# Fitting a nanobody to serine O-acetyltransferase

A surface that mixes greasy side chains with charged and polar ones poses an awkward problem: a binder must cover the hydrocarbon without stranding groups that would rather be in water. Our site, on a Lactobacillaceae serine O-acetyltransferase, is just such a mixture, spread over loops, strands and a helix.

The target sequence: MEPIRIGILNLMQNKIETMHNFQKALDLDNVELTFYYSATRYVDRVLDSEITDNMRPLDLEEIKNLDGFIISGSPVEKLDFPQVSYFDEINDLIDQLNQTDIPQLYVCWGAMAALNRIYNIQKKLLPHKVFGIFQNQILKDSKYLENISDNFPAPHARYAEMDHEEMQNNPHLSIKAISENGLLTLAEAVDKNQTFIFSHLEYQKDGLDKEYRRELASPKAKQPLPALNYYSPLDKKPTFAWKQTQLNFYHNWLQSVSEYKLTTC

The starting nanobody: QVQLVESGGGLVQPGGSLRLSCVASGFPVDEHTMNWFRQAPGKEREFVAGVAIFDDFTYYADSVKGRFTVSRDDAKNTVYLQMNSLKPEDTGVYYCKRAETVLAPALWGQGTQVTVSS

The structures and binding effects here are all a computer model's informed guesses, and none has been measured. Numbering runs sequentially along each chain rather than by an antibody scheme. Substitutions are always in the nanobody, and each mutant is built on and compared with the current lead, the best design so far.

## Isoleucine 53 to tryptophan

Ile53, in the binding loop CDR2, has no steady contact with the target. After its change to tryptophan, the binder is predicted to bind tighter.

Trp53 rests against the target's Pro127, while neighboring Phe54 adds contacts with the target's Glu161 and His164. The broad indole probably reaches a proline ring that isoleucine could not. This mutant becomes the current lead.

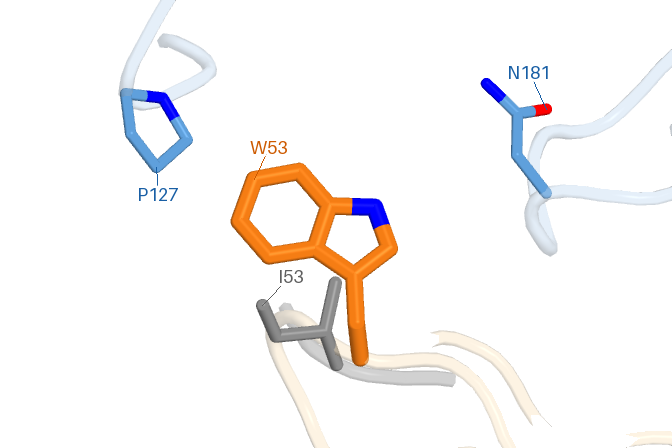
Isoleucine 53 to tryptophan near Pro127 and Asn181, with the old side chain in gray, the new one in orange and target residues in blue. These views use one predicted model apiece and draw its polar contacts as dashes; some don't hold up in repeat predictions, and the text doesn't count them.

## Tyrosine 59 to leucine, lysine 97 to tyrosine

Tyr59 in CDR2 lies against the target's Leu139, Ile178 and Gly182, and Lys97 in CDR3 forms a salt bridge with its Glu180. The predicted consequence of substituting both is greatly weakened binding.

No reliable bound arrangement emerges. Losing either the aromatic surface or the charge pair could be responsible, so both original residues stay.

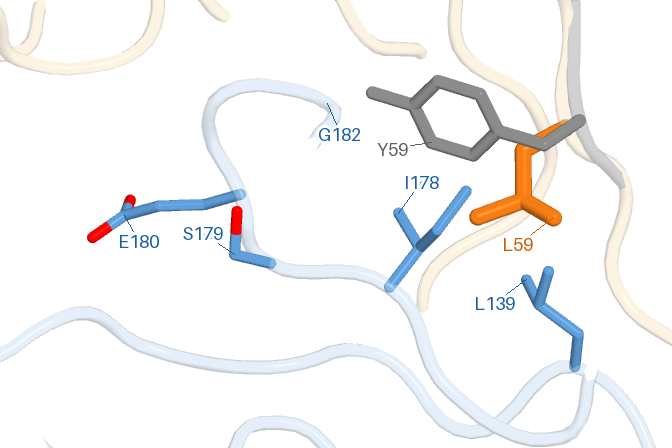
Tyrosine 59 to leucine, with the mutant laid onto the earlier pose near the target's Leu139, Ile178 and Gly182.

## Phenylalanine 57 to tryptophan, glutamate 100 to proline

Phe57 in CDR2 touches the target's His164, Gln168 and Ile178. Glu100 in CDR3 meets its Leu228 and hydrogen-bonds to Asn229. Modelling the two substitutions suggests better binding.

Trp57 keeps the old contacts, reaches Ile175 and hydrogen-bonds to Gln168, something phenylalanine's ring cannot do in the ordinary way. Pro100 gives up the Asn229 bond but sits against Glu180 and Leu228, perhaps stiffening the loop. Trp53 also gains the target's His128. Neither substitution can claim sole credit, and both join the current lead.

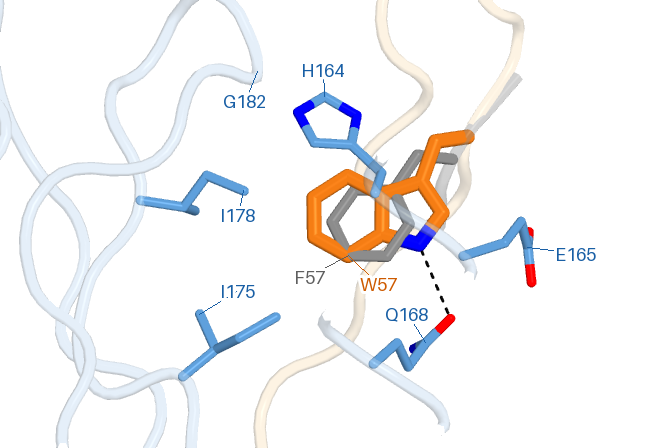
Phenylalanine 57 to tryptophan beside the target's His164, Gln168, Ile175 and Ile178.

## Phenylalanine 54 to glutamine, proline 100 to lysine

Phe54 nestles among the target's Leu126, Pro127, Glu161, His164 and Leu183, while Pro100 contacts Glu180 and Leu228. With glutamine and lysine in their places, the binder is expected to bind far more loosely.

Gln54 only grazes the two leucines. Lys100 hydrogen-bonds to Asn229, but the binder's Ala99 and Val102 lose their contacts with Asn181 and Leu225. Stripping a ring from a largely greasy patch is a plausible cause, though the disturbed CDR3 may contribute. Neither change is kept.

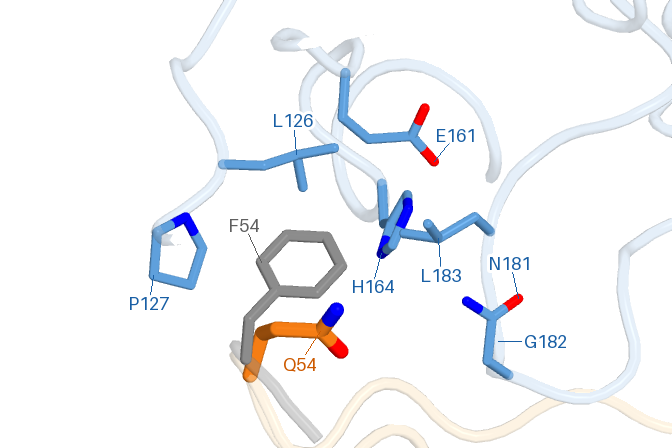
Phenylalanine 54 to glutamine among the target's Leu126, Pro127, Glu161, His164 and Leu183.

## Aspartate 55 to asparagine

Asp55 in CDR2 hydrogen-bonds to the target's His164. Swapping its carboxylate for an amide weakens binding in the prediction.

Asn55 makes the same bond, so the contacts do not explain the drop. A charged partner may suit the histidine better, particularly if that ring is partly protonated. Aspartate stays.

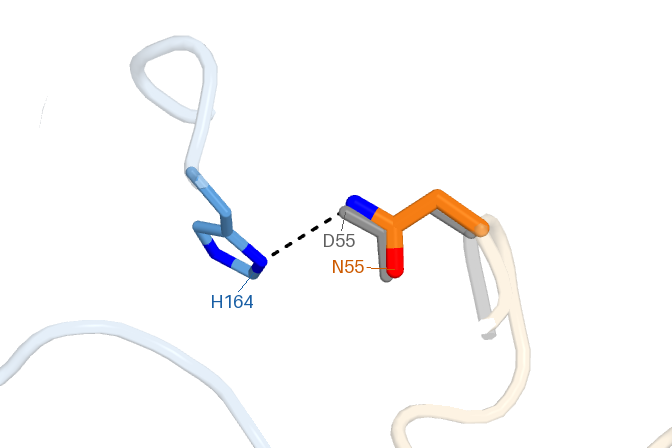
Aspartate 55 to asparagine next to the target's His164.

## Tryptophan 57 to glutamine

Trp57 spans the target's His164, Gln168, Ile175 and Ile178, with a hydrogen bond to Gln168. The calculation for glutamine points to much poorer binding.

The mutant finds no convincing pose. Glutamine can donate a hydrogen bond too, but presumably cannot replace a flat ring lying over two isoleucines. The current lead stands.

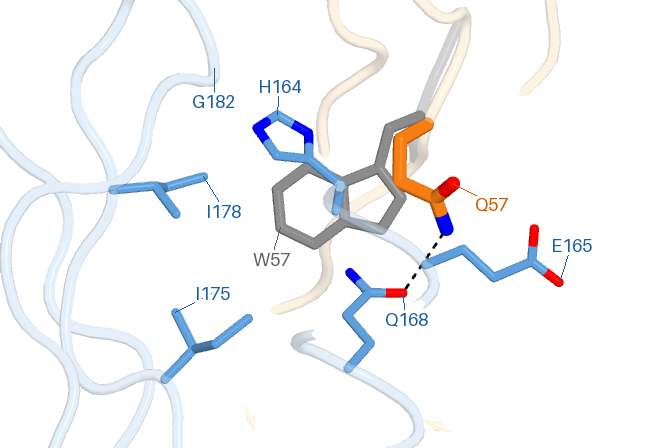
Tryptophan 57 to glutamine, shown with the target's His164, Gln168, Ile175 and Ile178.

## Threonine 33 to leucine, valine 102 to phenylalanine

Thr33 in CDR1 touches the target's Asn181 and hydrogen-bonds to its backbone. Val102 in CDR3 contacts the target's Leu225. After both are enlarged, the binder is predicted to hold on more loosely.

The whole pose shifts. Leu33 moves to Ile178 and Glu180, and Phe102 to Ile133 and Asn229. New hydrogen bonds form, but the binder's Asn35 loses its bond to the Glu180 backbone, and framework residues Phe37 and Phe47 leave the target's Gln137. Leucine's bulk and missing hydroxyl may force the move, although the phenylalanine could share the blame. Both are dropped.

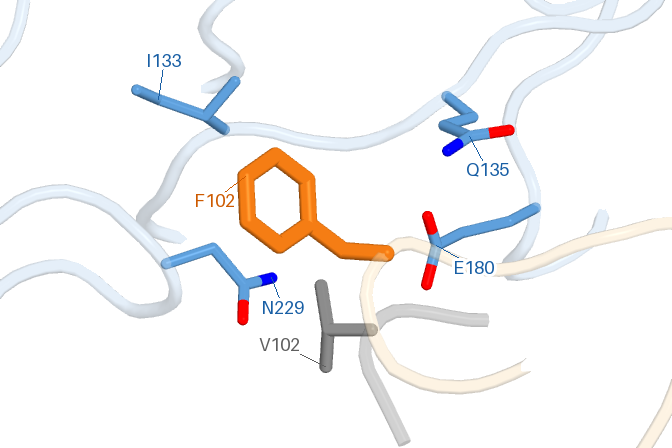
Valine 102 to phenylalanine near the target's Ile133, Glu180 and Asn229, with the old binder laid onto the new pose.

## Tryptophan 57 to arginine

Trp57 again starts against the target's His164, Gln168 and two isoleucines, with Glu165 nearby. The computed consequence of arginine here is sharply weakened binding.

Arg57 keeps His164 and forms a salt bridge with Glu165, but abandons Gln168, Ile175 and Ile178. A surface charge pair, competing with water, apparently cannot repay that lost packing. Tryptophan remains.

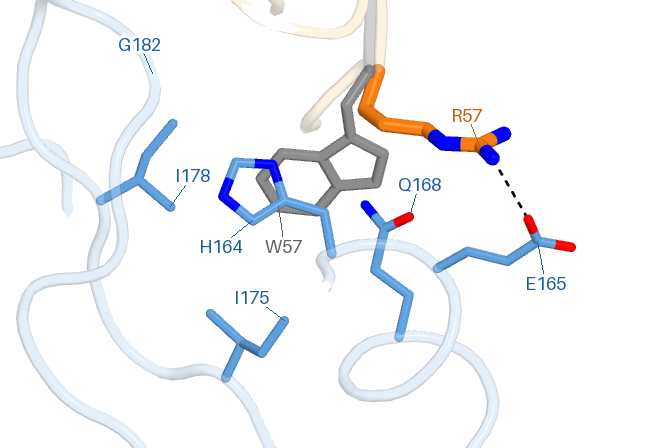
Tryptophan 57 to arginine near the target's His164, Glu165, Gln168, Ile175 and Ile178.

## Threonine 33 to serine, valine 102 to tyrosine

Thr33 bonds to the backbone of the target's Asn181, and Val102 leans on its Leu225. Modelling serine and tyrosine together suggests improved binding.

Ser33 preserves threonine's interactions, while Tyr102 covers both Leu225 and Pro226. The framework's Asp62 picks up the target's Lys140, and Pro100 lets go of Leu228. A small hydroxyl side chain may hold the pose while the ring extends the packing, but their contributions are not separated. Both enter the current lead.

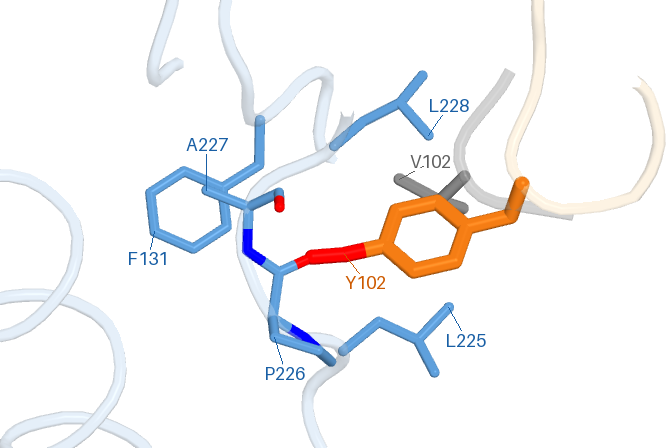
Valine 102 to tyrosine beside the target's Leu225, Pro226 and Leu228.

## Serine 33 to asparagine, tyrosine 102 to isoleucine

Ser33 holds the target's Asn181 backbone, and Tyr102 covers Leu225 and Pro226. After these two substitutions, the modelled binder grips far more loosely.

The pose slides again. Asn33 bonds to the backbones of Ser179 and Glu180, and Ile102 relocates to Ile133, Phe134, Gln135 and Asn229. As with leucine at 33, Asn35 loses Glu180 and the framework phenylalanines lose Gln137. Both shifted mutants have a larger residue at 33, hinting at limited room, though both also alter 102. The current lead is unchanged.

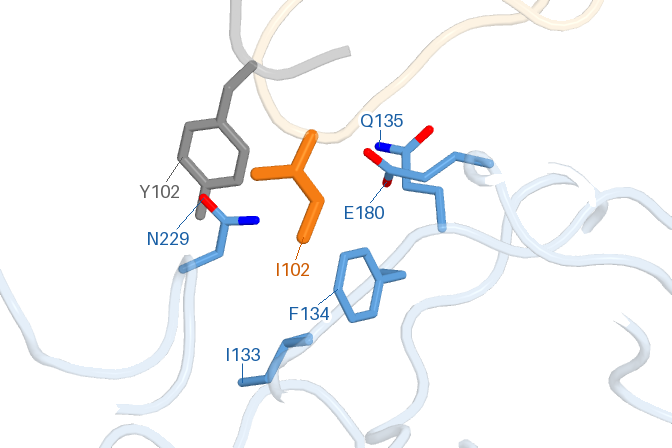
Tyrosine 102 to isoleucine near the target's Ile133, Phe134, Gln135 and Asn229, with the old binder laid onto the new pose.

## Tryptophan 57 to phenylalanine, tyrosine 102 to leucine

Trp57 reaches from the target's His164 and Gln168 to Ile175 and Ile178, while Tyr102 lies on Leu225 and Pro226. Shrinking both is predicted to weaken binding.

Phe57 lacks the Ile175 contact and the Gln168 hydrogen bond. Leu102 keeps Leu225 but trades Pro226 for Phe131 and Leu228. Despite new hydrogen bonds elsewhere, the framework loses its hold on the target's Leu139 and Lys140, which may add to the cost. Neither substitution is carried forward.

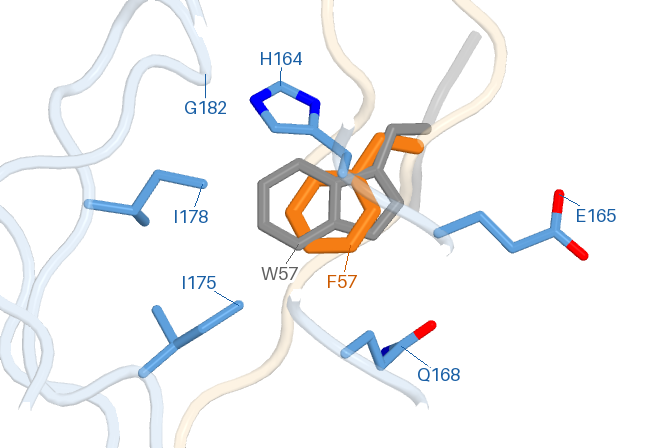
Tryptophan 57 to phenylalanine, from the mutant with Leu102, beside the target's His164, Gln168, Ile175 and Ile178.

## Tryptophan 57 to phenylalanine, tyrosine 102 to proline

The same two rings, with the same starting contacts, now become phenylalanine and proline. The calculation suggests essentially unchanged binding.

Phe57 behaves as before, and Pro102 touches only Leu225. Pro100 regains Leu228, and the framework keeps Leu139 while losing Lys140. Since this mutant differs from the previous one only at 102, proline appears to suit that position better than leucine here, perhaps by bracing the loop. With no clear gain, the current lead stays.

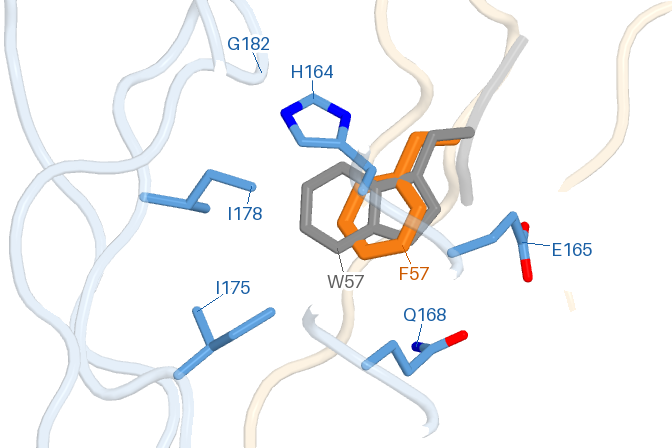
Tryptophan 57 to phenylalanine, from the mutant with Pro102, beside the target's His164, Gln168, Ile175 and Ile178.

## Tryptophan 57 to threonine, tyrosine 59 to lysine

Trp57 and Tyr59 both press on the target's Ile178, the first also covering His164, Gln168 and Ile175, the second Gly182. With threonine and lysine instead, the binder is expected to bind much more loosely.

No dependable pose is found. Removing both rings probably leaves this patch poorly covered, consistent with the other nonaromatic replacements at 57. Both are discarded.

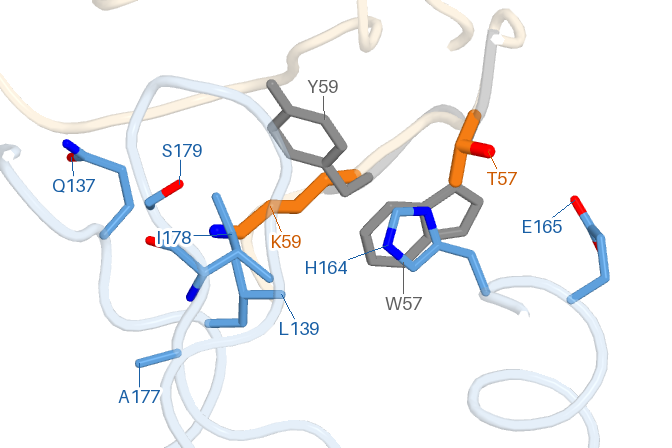
Tryptophan 57 to threonine and tyrosine 59 to lysine, with the mutant laid onto the earlier pose near the target's Leu139, His164 and Ile178.

## Threonine 58 to histidine, proline 100 to leucine

Thr58 in CDR2 just brushes the target's Gln168, and Pro100 sits against its Glu180. The predicted consequence of changing both is roughly preserved binding.

His58 remains peripheral. Leu100 reaches Phe134, Leu228 and Asn229, and its backbone bonds to Glu180 and Asn181. However, Phe54 loses His164 and Leu183, and Tyr102 loses Pro226. Gains and losses seem to cancel, and the current lead is retained.

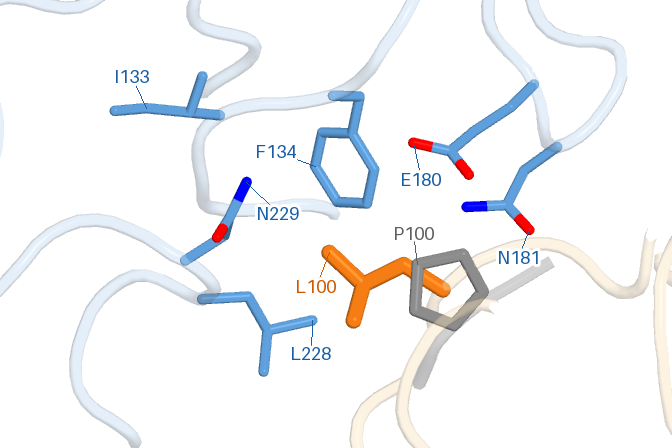
Proline 100 to leucine among the target's Phe134, Glu180, Asn181, Leu228 and Asn229.

## What this target asks of a binder

The best design carries Ser33, Trp53, Trp57, Pro100 and Tyr102. It has a confidently modelled interface and is predicted to bind far better than the starting nanobody.

The final sequence: QVQLVESGGGLVQPGGSLRLSCVASGFPVDEHSMNWFRQAPGKEREFVAGVAWFDDWTYYADSVKGRFTVSRDDAKNTVYLQMNSLKPEDTGVYYCKRAPTYLAPALWGQGTQVTVSS

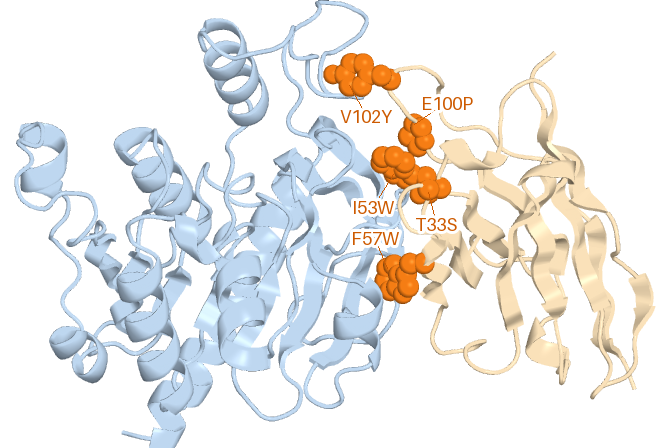
The final complex, with the target in pale blue, the binder in pale orange and the side chains that differ from the start as orange spheres.

Above all, the predictions favor an aromatic CDR2: Trp53 on the target's Pro127 and His128, Phe54 by Leu126 and Leu183, Trp57 between Gln168 and Ile178, and Tyr59 over Ile178 and Gly182. Phenylalanine can serve at 57 alongside Pro102, but glutamine and arginine fare very badly there.

The favored polar contacts are a small hydroxyl residue at 33 for the target's Asn181 backbone, Asn35 and Lys97 for Glu180, and aspartate rather than asparagine at 55 for His164. The framework's Phe37 and Phe47 support the pose at Gln137. CDR3 looks more flexible in its needs, accepting proline or leucine at 100 and tyrosine or proline at 102 in the combinations tried.

The predictions argue against enlarging residue 33, trading the CDR2 rings for polar or charged side chains, and pursuing a new salt bridge at the expense of established packing.